The target is an RNA-binding protein from Bacteroidota, and the binder is a nanobody, a single antibody domain. The chosen site lies mostly on helices and mixes two kinds of surface. Greasy residues (P48, I49, P71, L72, M76, I86) invite nonpolar side chains, while charged ones (K47, R52, E75, K82) sit among them and need partners or at least tolerance. The problem is to cover the grease without stranding the charges.

Every structure and every outcome here is computed, not measured in a laboratory. Residues are numbered sequentially along each chain, so nanobody numbers may differ from the usual antibody schemes.

Target: MYKKKDDRKNESLELKDVIREMLQNYHIEEKFDHTRLLASWERLMGKPIASRTSKLFVKDNVLFVRLTSAPLKSEMNLNKAKVLDIFKKEFGEKVLKDIVFQ

Starting design: QVKLEESGGGLVQAGGSLRLSCAASGSLSSFSFVGWFRQAPGKEREFVADILISVGETYYADSVKGRFTIYRDNYKNTVYLQMNSLKPEDTAVYYCNAYSFALGKSYWGQGTQVTVSS

In the starting model, the binder's F33 (CDR1) covers P48, I49, R52 and L72, its D50 (CDR2) forms a salt bridge with R52, and its F101 (CDR3) lies against I49 and M76.

## L52->Y

Q: The binder's L52, in CDR2, rests on the target's P71 and L72. What happens if it becomes tyrosine, a larger side chain with a ring and a hydroxyl?

A: The modelled interaction gets stronger, and this mutant becomes the working design. Y52 still covers P71 and L72, and it adds an H-bond to E75. A likely reason is that tyrosine can serve the greasy and the polar neighbor at once. S54 loses its own H-bond to E75, so the gain is partly an exchange.

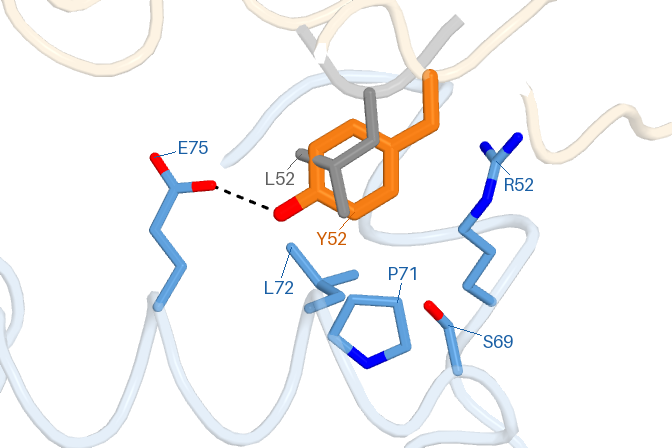
Close-up of L52->Y with target residues R52, S69, P71, L72 and E75; the old side chain is gray, the new one orange and the target's residues blue. The close-ups each come from a single predicted structure, whose polar contacts are dashed; some don't hold up in repeat predictions, and the text doesn't count them.

## Y52->W

Q: Y52 now touches P71 and L72 and H-bonds to E75. Would tryptophan, a bigger aromatic, do as well?

A: No: the mutation is computed to be strongly unfavorable, and the working design stays. The model finds no reliable placement for the mutant, so its contacts can't be compared. Tryptophan's extra bulk may be hard to fit here.

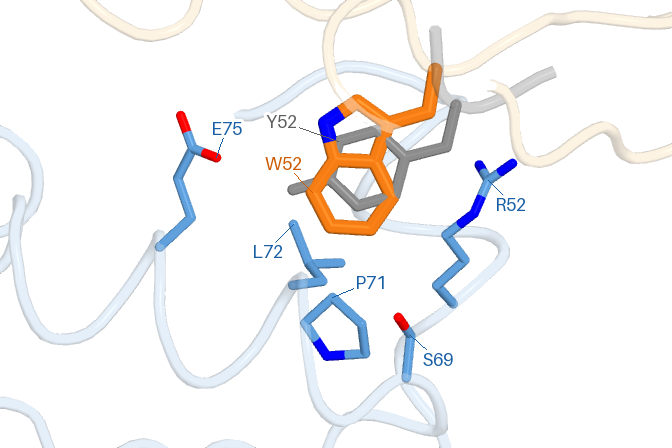
Close-up of Y52->W with target residues R52, S69, P71, L72 and E75.

## Y59->F + Y99->F + A102->S

Q: Three binder positions change together. Y59 (CDR2) touches S51; Y99 (CDR3) covers P48 and H-bonds to the backbone of M45; A102 (CDR3) uses its own backbone to H-bond to K82. What does the set do?

A: It is far inferior by the score, so the working design is kept. F59 still meets S51, and S102 keeps the backbone H-bond to K82. F99, however, holds no lasting contact with the target. The missing hydroxyl at 99 is a plausible cause, but three mutations came together and none can be blamed alone.

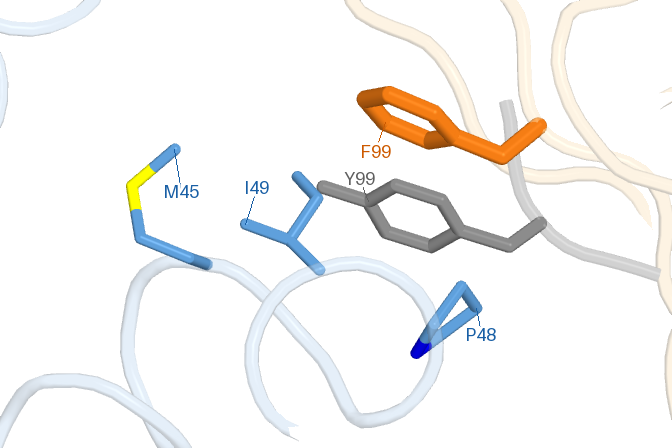
Close-up of Y99->F with target residues M45, P48 and I49.

## Y99->I

Q: Here Y99 changes alone, to isoleucine, which is greasy but has neither ring nor hydroxyl. Is contact with P48 enough?

A: The mutation is predicted to be very harmful, and the working design doesn't change. I99 still covers P48, but the H-bond to the backbone of M45 is gone. Since nonpolar contact survives, the lost polar contact probably matters.

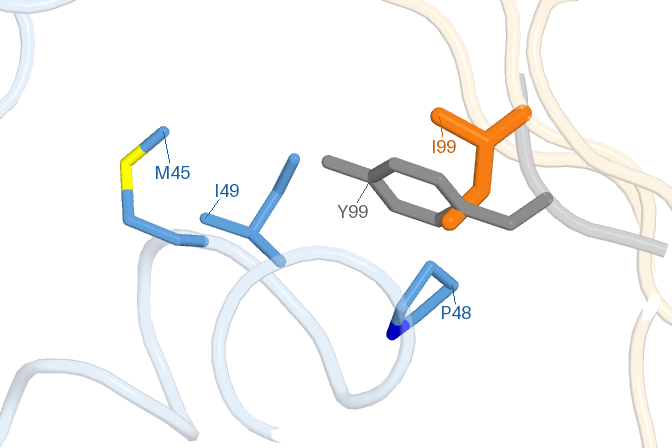
Close-up of Y99->I with target residues M45, P48 and I49.

## Y52->R + F101->L + G104->I

Q: Y52 becomes a positive arginine facing E75. In CDR3, F101, which spreads over M45, I49, M76, N79, K82 and V83, becomes leucine, and G104, which has no steady contact, becomes isoleucine. Does the combination pay?

A: The modelled interaction gets weaker, and the mutant is set aside. The binder's new R52 does form a salt bridge with E75, but it leaves L72. L101 covers fewer target residues than F101 did, while I104 reaches M45, K82 and I86. The smaller leucine may cost coverage, though the bundle doesn't show which mutation does the damage.

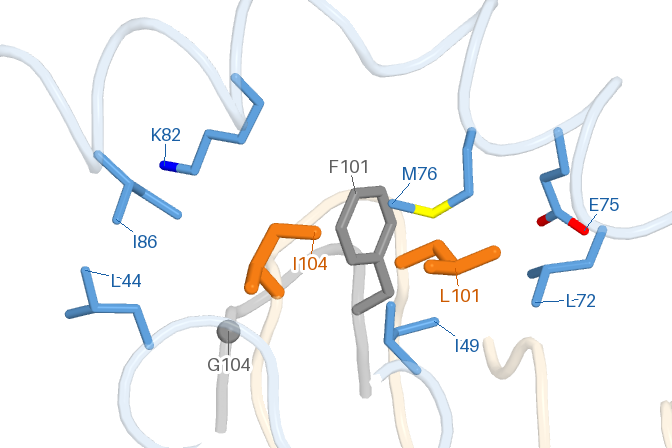
Close-up of F101->L and G104->I with target residues L44, I49, L72, E75, M76, K82 and I86.

## F33->D

Q: F33, in CDR1, covers P48, R52 and L72 in the working design. Could aspartate replace it, given that R52 is positive?

A: It is computed to be very unfavorable, and the working design stands. No dependable pose emerges for the mutant. Swapping a large ring for a small charged group probably leaves P48 and L72 without a suitable partner.

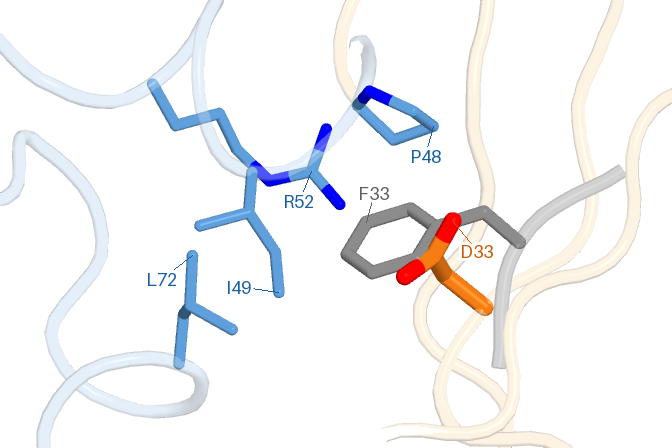
Close-up of F33->D with target residues P48, I49, R52 and L72.

## G104->I

Q: G104->I now comes by itself. Glycine has no side chain to offer; what does isoleucine add?

A: The mutant is superior by the score and becomes the working design. I104 lies against I86, where glycine made no steady contact. Greasy meeting greasy is the simplest explanation. F101 loses its contact with V83 in exchange.

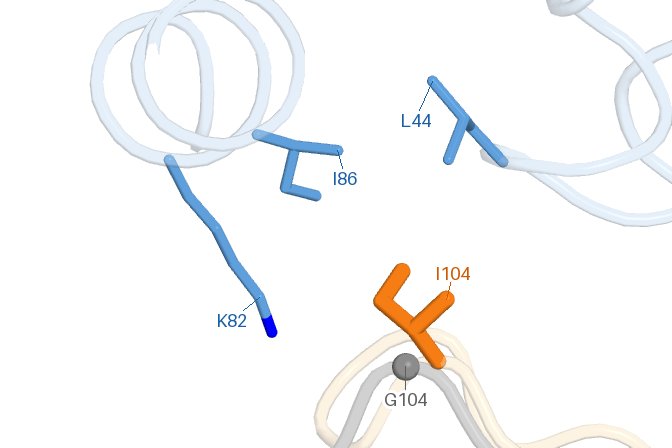
Close-up of G104->I with target residues L44, K82 and I86.

## F101->E

Q: F101 touches M45, I49, M76 and N79, and its backbone H-bonds to K82. What if it becomes glutamate, with E75 close by?

A: The score hardly moves, so the working design is retained. That is surprising: E101 sits near E75, a like charge, and most of the phenylalanine's contacts vanish, as does Y52's H-bond to E75. I104 picks up M45, but the contacts don't really explain why so little is lost.

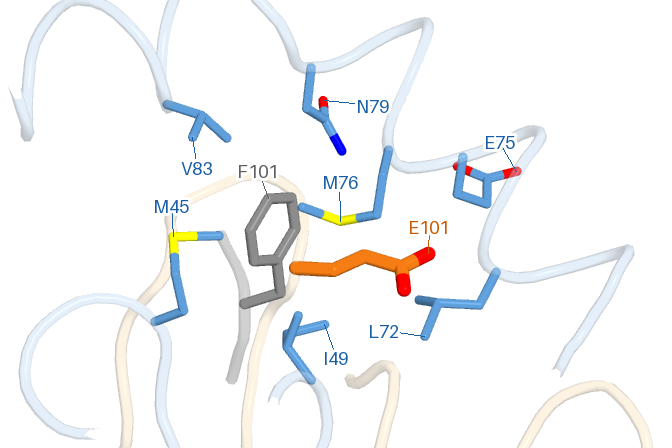
Close-up of F101->E with target residues M45, I49, L72, E75, M76, N79 and V83.

## D50->S + Y52->H + Y99->W

Q: D50 holds a salt bridge with R52, Y52 serves P71, L72 and E75, and Y99 covers M45, G46 and P48 while H-bonding to the backbone of M45. Can serine, histidine and tryptophan take over?

A: Together they are predicted to be severely harmful, and the working design remains. The model gives no trustworthy placement at any of the three positions. Losing the negative charge opposite R52 may contribute, but the shares can't be separated.

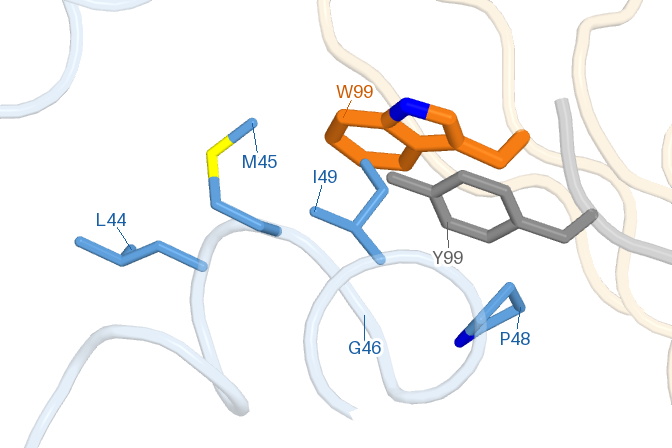
Close-up of Y99->W with target residues L44, M45, G46, P48 and I49.

## D50->T

Q: Now D50 changes alone, to threonine, which is polar but uncharged. Is polarity enough opposite R52?

A: Apparently not: the modelled interaction gets much weaker, and the mutant is not carried forward. Again no firm pose is found. Threonine can't form a salt bridge, which likely leaves R52 without its charged partner.

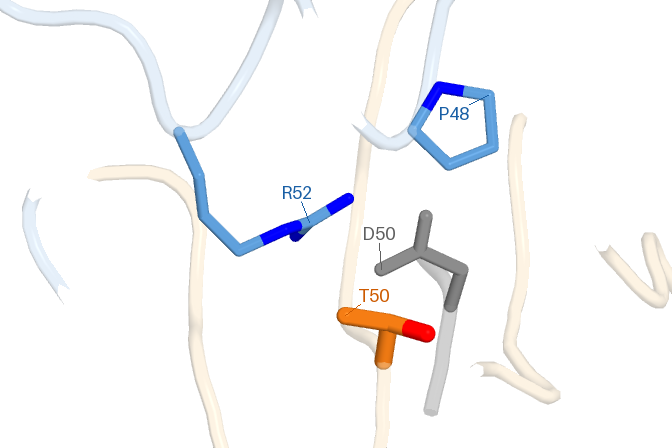
Close-up of D50->T with target residues P48 and R52.

## Y99->K

Q: Lysine is long and can H-bond, but it is positive and has no ring. Can it stand in for Y99?

A: This mutation is far inferior by the score, and the working design holds. K99 keeps P48 but drops M45 and G46, along with the H-bond to the backbone of M45. A flexible charged chain is probably a poor substitute for an aromatic one here. The binder's S32 gains an H-bond to E75, which doesn't rescue the mutant.

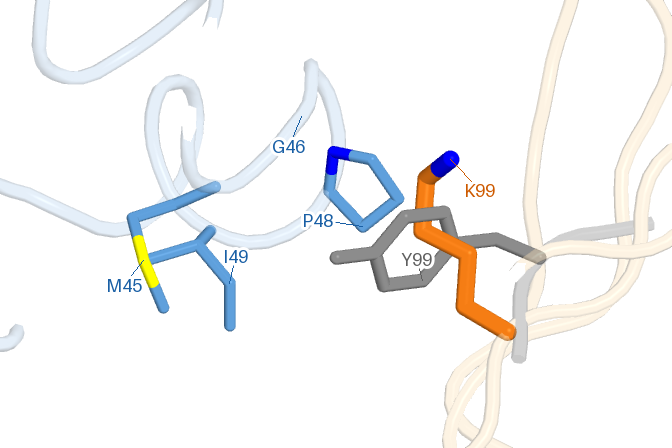
Close-up of Y99->K with target residues M45, G46, P48 and I49.

## V55->D

Q: V55, in CDR2, rests on P71. With S69 nearby, could aspartate find a polar partner instead?

A: It finds one, yet it is computed to be strongly unfavorable, so the working design is unchanged. D55 H-bonds to S69 but abandons P71, and E57 loses its own H-bond to S69. A charged group is likely a poor match for the proline. Y99 also loses its H-bond to M45.

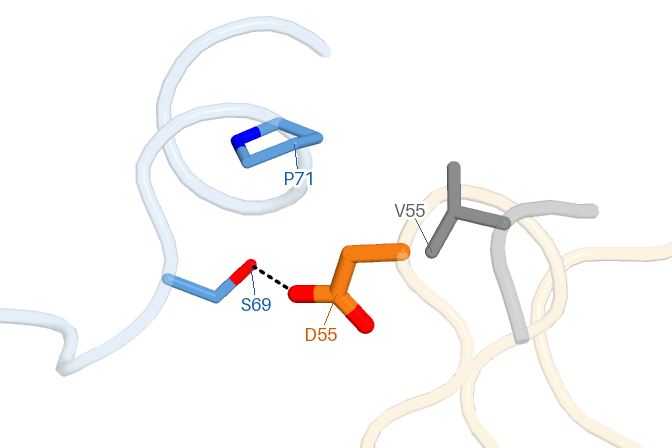
Close-up of V55->D with target residues S69 and P71.

## D50->Y

Q: Tyrosine offers D50's position a large ring and a hydroxyl, but no negative charge. Does size compensate?

A: The mutation is predicted to be very harmful, and the working design stays put. Once more the model settles on no reliable pose. As with threonine, the missing charge opposite R52 is the likeliest reason.

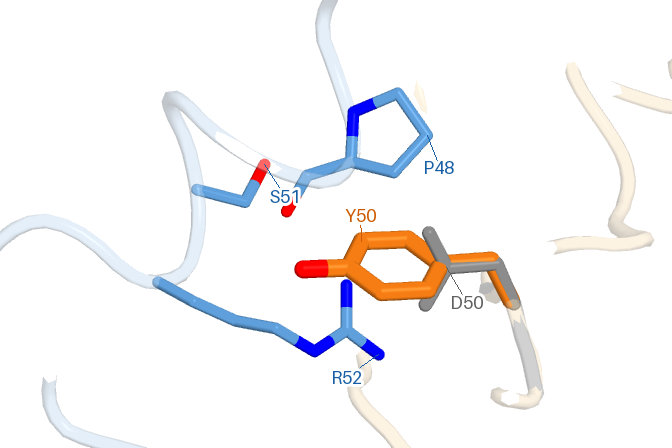
Close-up of D50->Y, with the variant laid onto the earlier design's pose, and target residues P48, S51 and R52.

## Y59->L

Q: Y59 touches only S51. What does a smaller, purely greasy leucine do there?

A: It is computed to be favorable, and the mutant becomes the working design. L59 keeps S51 and also reaches R52. The gain may come from that added contact, since the tyrosine's hydroxyl had no recorded partner on the target.

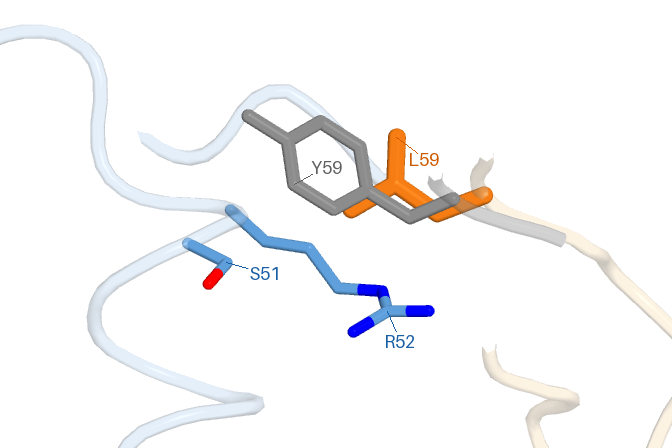
Close-up of Y59->L with target residues S51 and R52.

## I104->L

Q: I104 rests on K82 and I86. Does the branching of the side chain matter, or will leucine serve?

A: The swap is predicted to be harmless, with no real gain either, so the working design keeps isoleucine. L104 touches the same two residues. The two side chains are similar in size and greasiness, which fits the tie.

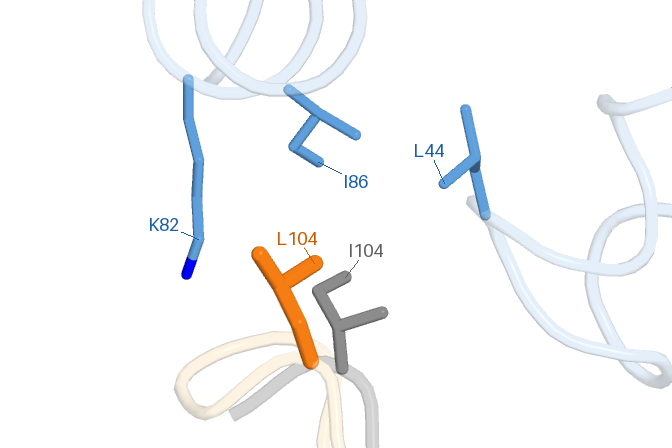
Close-up of I104->L with target residues L44, K82 and I86.

## S32->N + Y52->L + F101->L

Q: S32 (CDR1) has no steady contact. Y52 touches P71 and L72 and H-bonds to E75 and to the backbone of P71. F101 covers a wide patch from M45 to V83. What do asparagine and two leucines do together?

A: The modelled interaction gets stronger, and this mutant becomes the working design. N32 H-bonds to E75, as does S54, which may make up for the bond Y52 gave up. L52 keeps only P71, and L101 keeps E75, M76 and N79. Which mutation helps, and whether one of them costs something, remains open.

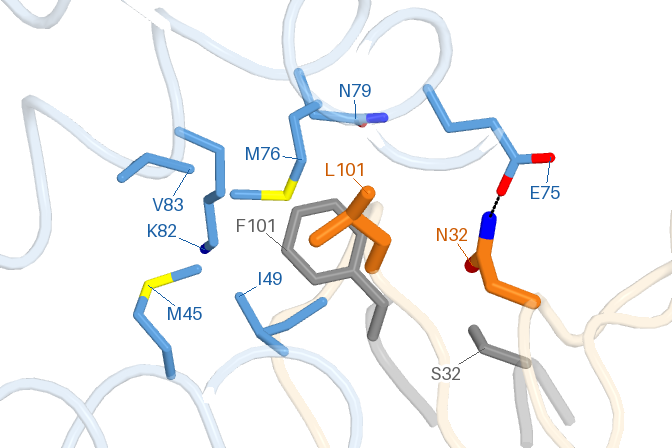
Close-up of F101->L and S32->N with target residues M45, I49, E75, M76, N79, K82 and V83.

## F33->M + Y99->F + L103->I

Q: F33 becomes a flexible methionine, Y99 loses only its hydroxyl, and L103, which makes slight contact with K82, becomes isoleucine. Are these gentle changes tolerated?

A: They are far inferior by the score, and the working design survives. M33 trades R52 for I49, and I103 behaves like L103. F99 keeps M45, P48 and I49 but loses the H-bond to the backbone of M45. That loss is a reasonable suspect, not a proven one, because F33 changed as well.

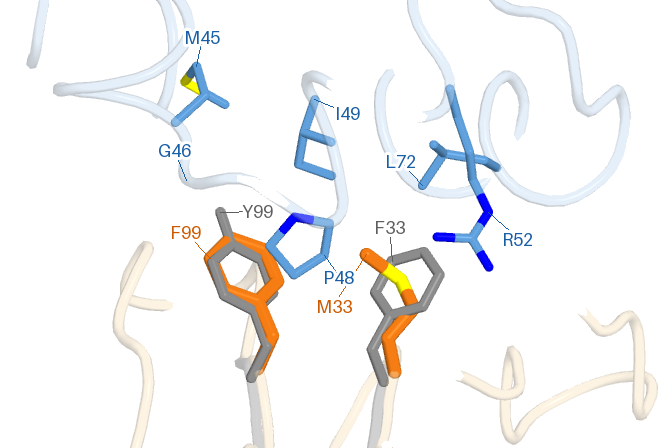
Close-up of Y99->F and F33->M with target residues M45, G46, P48, I49, R52 and L72.

## The design that remains

The best design combines S32->N, Y59->L, F101->L and G104->I relative to the start; position 52 is leucine again. It is predicted to be far superior to the starting design.

Final design: QVKLEESGGGLVQAGGSLRLSCAASGSLSSFNFVGWFRQAPGKEREFVADILISVGETLYADSVKGRFTIYRDNYKNTVYLQMNSLKPEDTAVYYCNAYSLALIKSYWGQGTQVTVSS

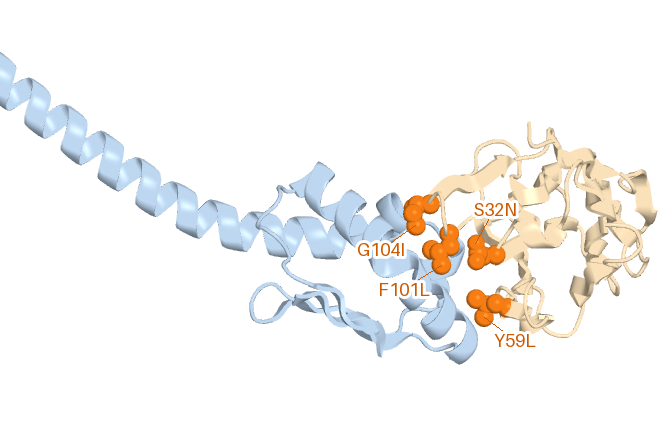
The whole final complex, with the target pale blue, the binder pale orange, and the side chains that differ from the start shown as orange spheres.

## What this target wants from a binder

Q: Which positions carry the interface, and what does each need?

A: The predictions favor a negative charge at 50, opposite R52: threonine and tyrosine each fail alone, and serine fails in company. They favor tyrosine at 99, which combines contact around P48 with an H-bond to the backbone of M45. Isoleucine and lysine fail there alone; phenylalanine and tryptophan fail only in bundles.

Position 33 favors a large aromatic over P48 and L72. Aspartate fails alone, while methionine's failure is shared. Position 55 favors a nonpolar side chain against P71. Position 104 favors a branched greasy one near I86, with isoleucine and leucine about equal.

Q: Where is there more freedom?

A: At 59, leucine beats tyrosine. At 52, tyrosine beats leucine early on, yet leucine returns within a successful bundle, so the preference may depend on its surroundings; tryptophan is a poor choice. At 101, phenylalanine and glutamate score alike, and leucine appears in one weaker and one stronger bundle. Asparagine at 32 is promising for E75 but untested alone.

Q: What should be avoided?

A: Avoid removing the charge opposite R52, placing aspartate against the greasy patches, and giving up tyrosine's polar contact at 99. A new H-bond or salt bridge doesn't guarantee a better prediction if greasy coverage is lost.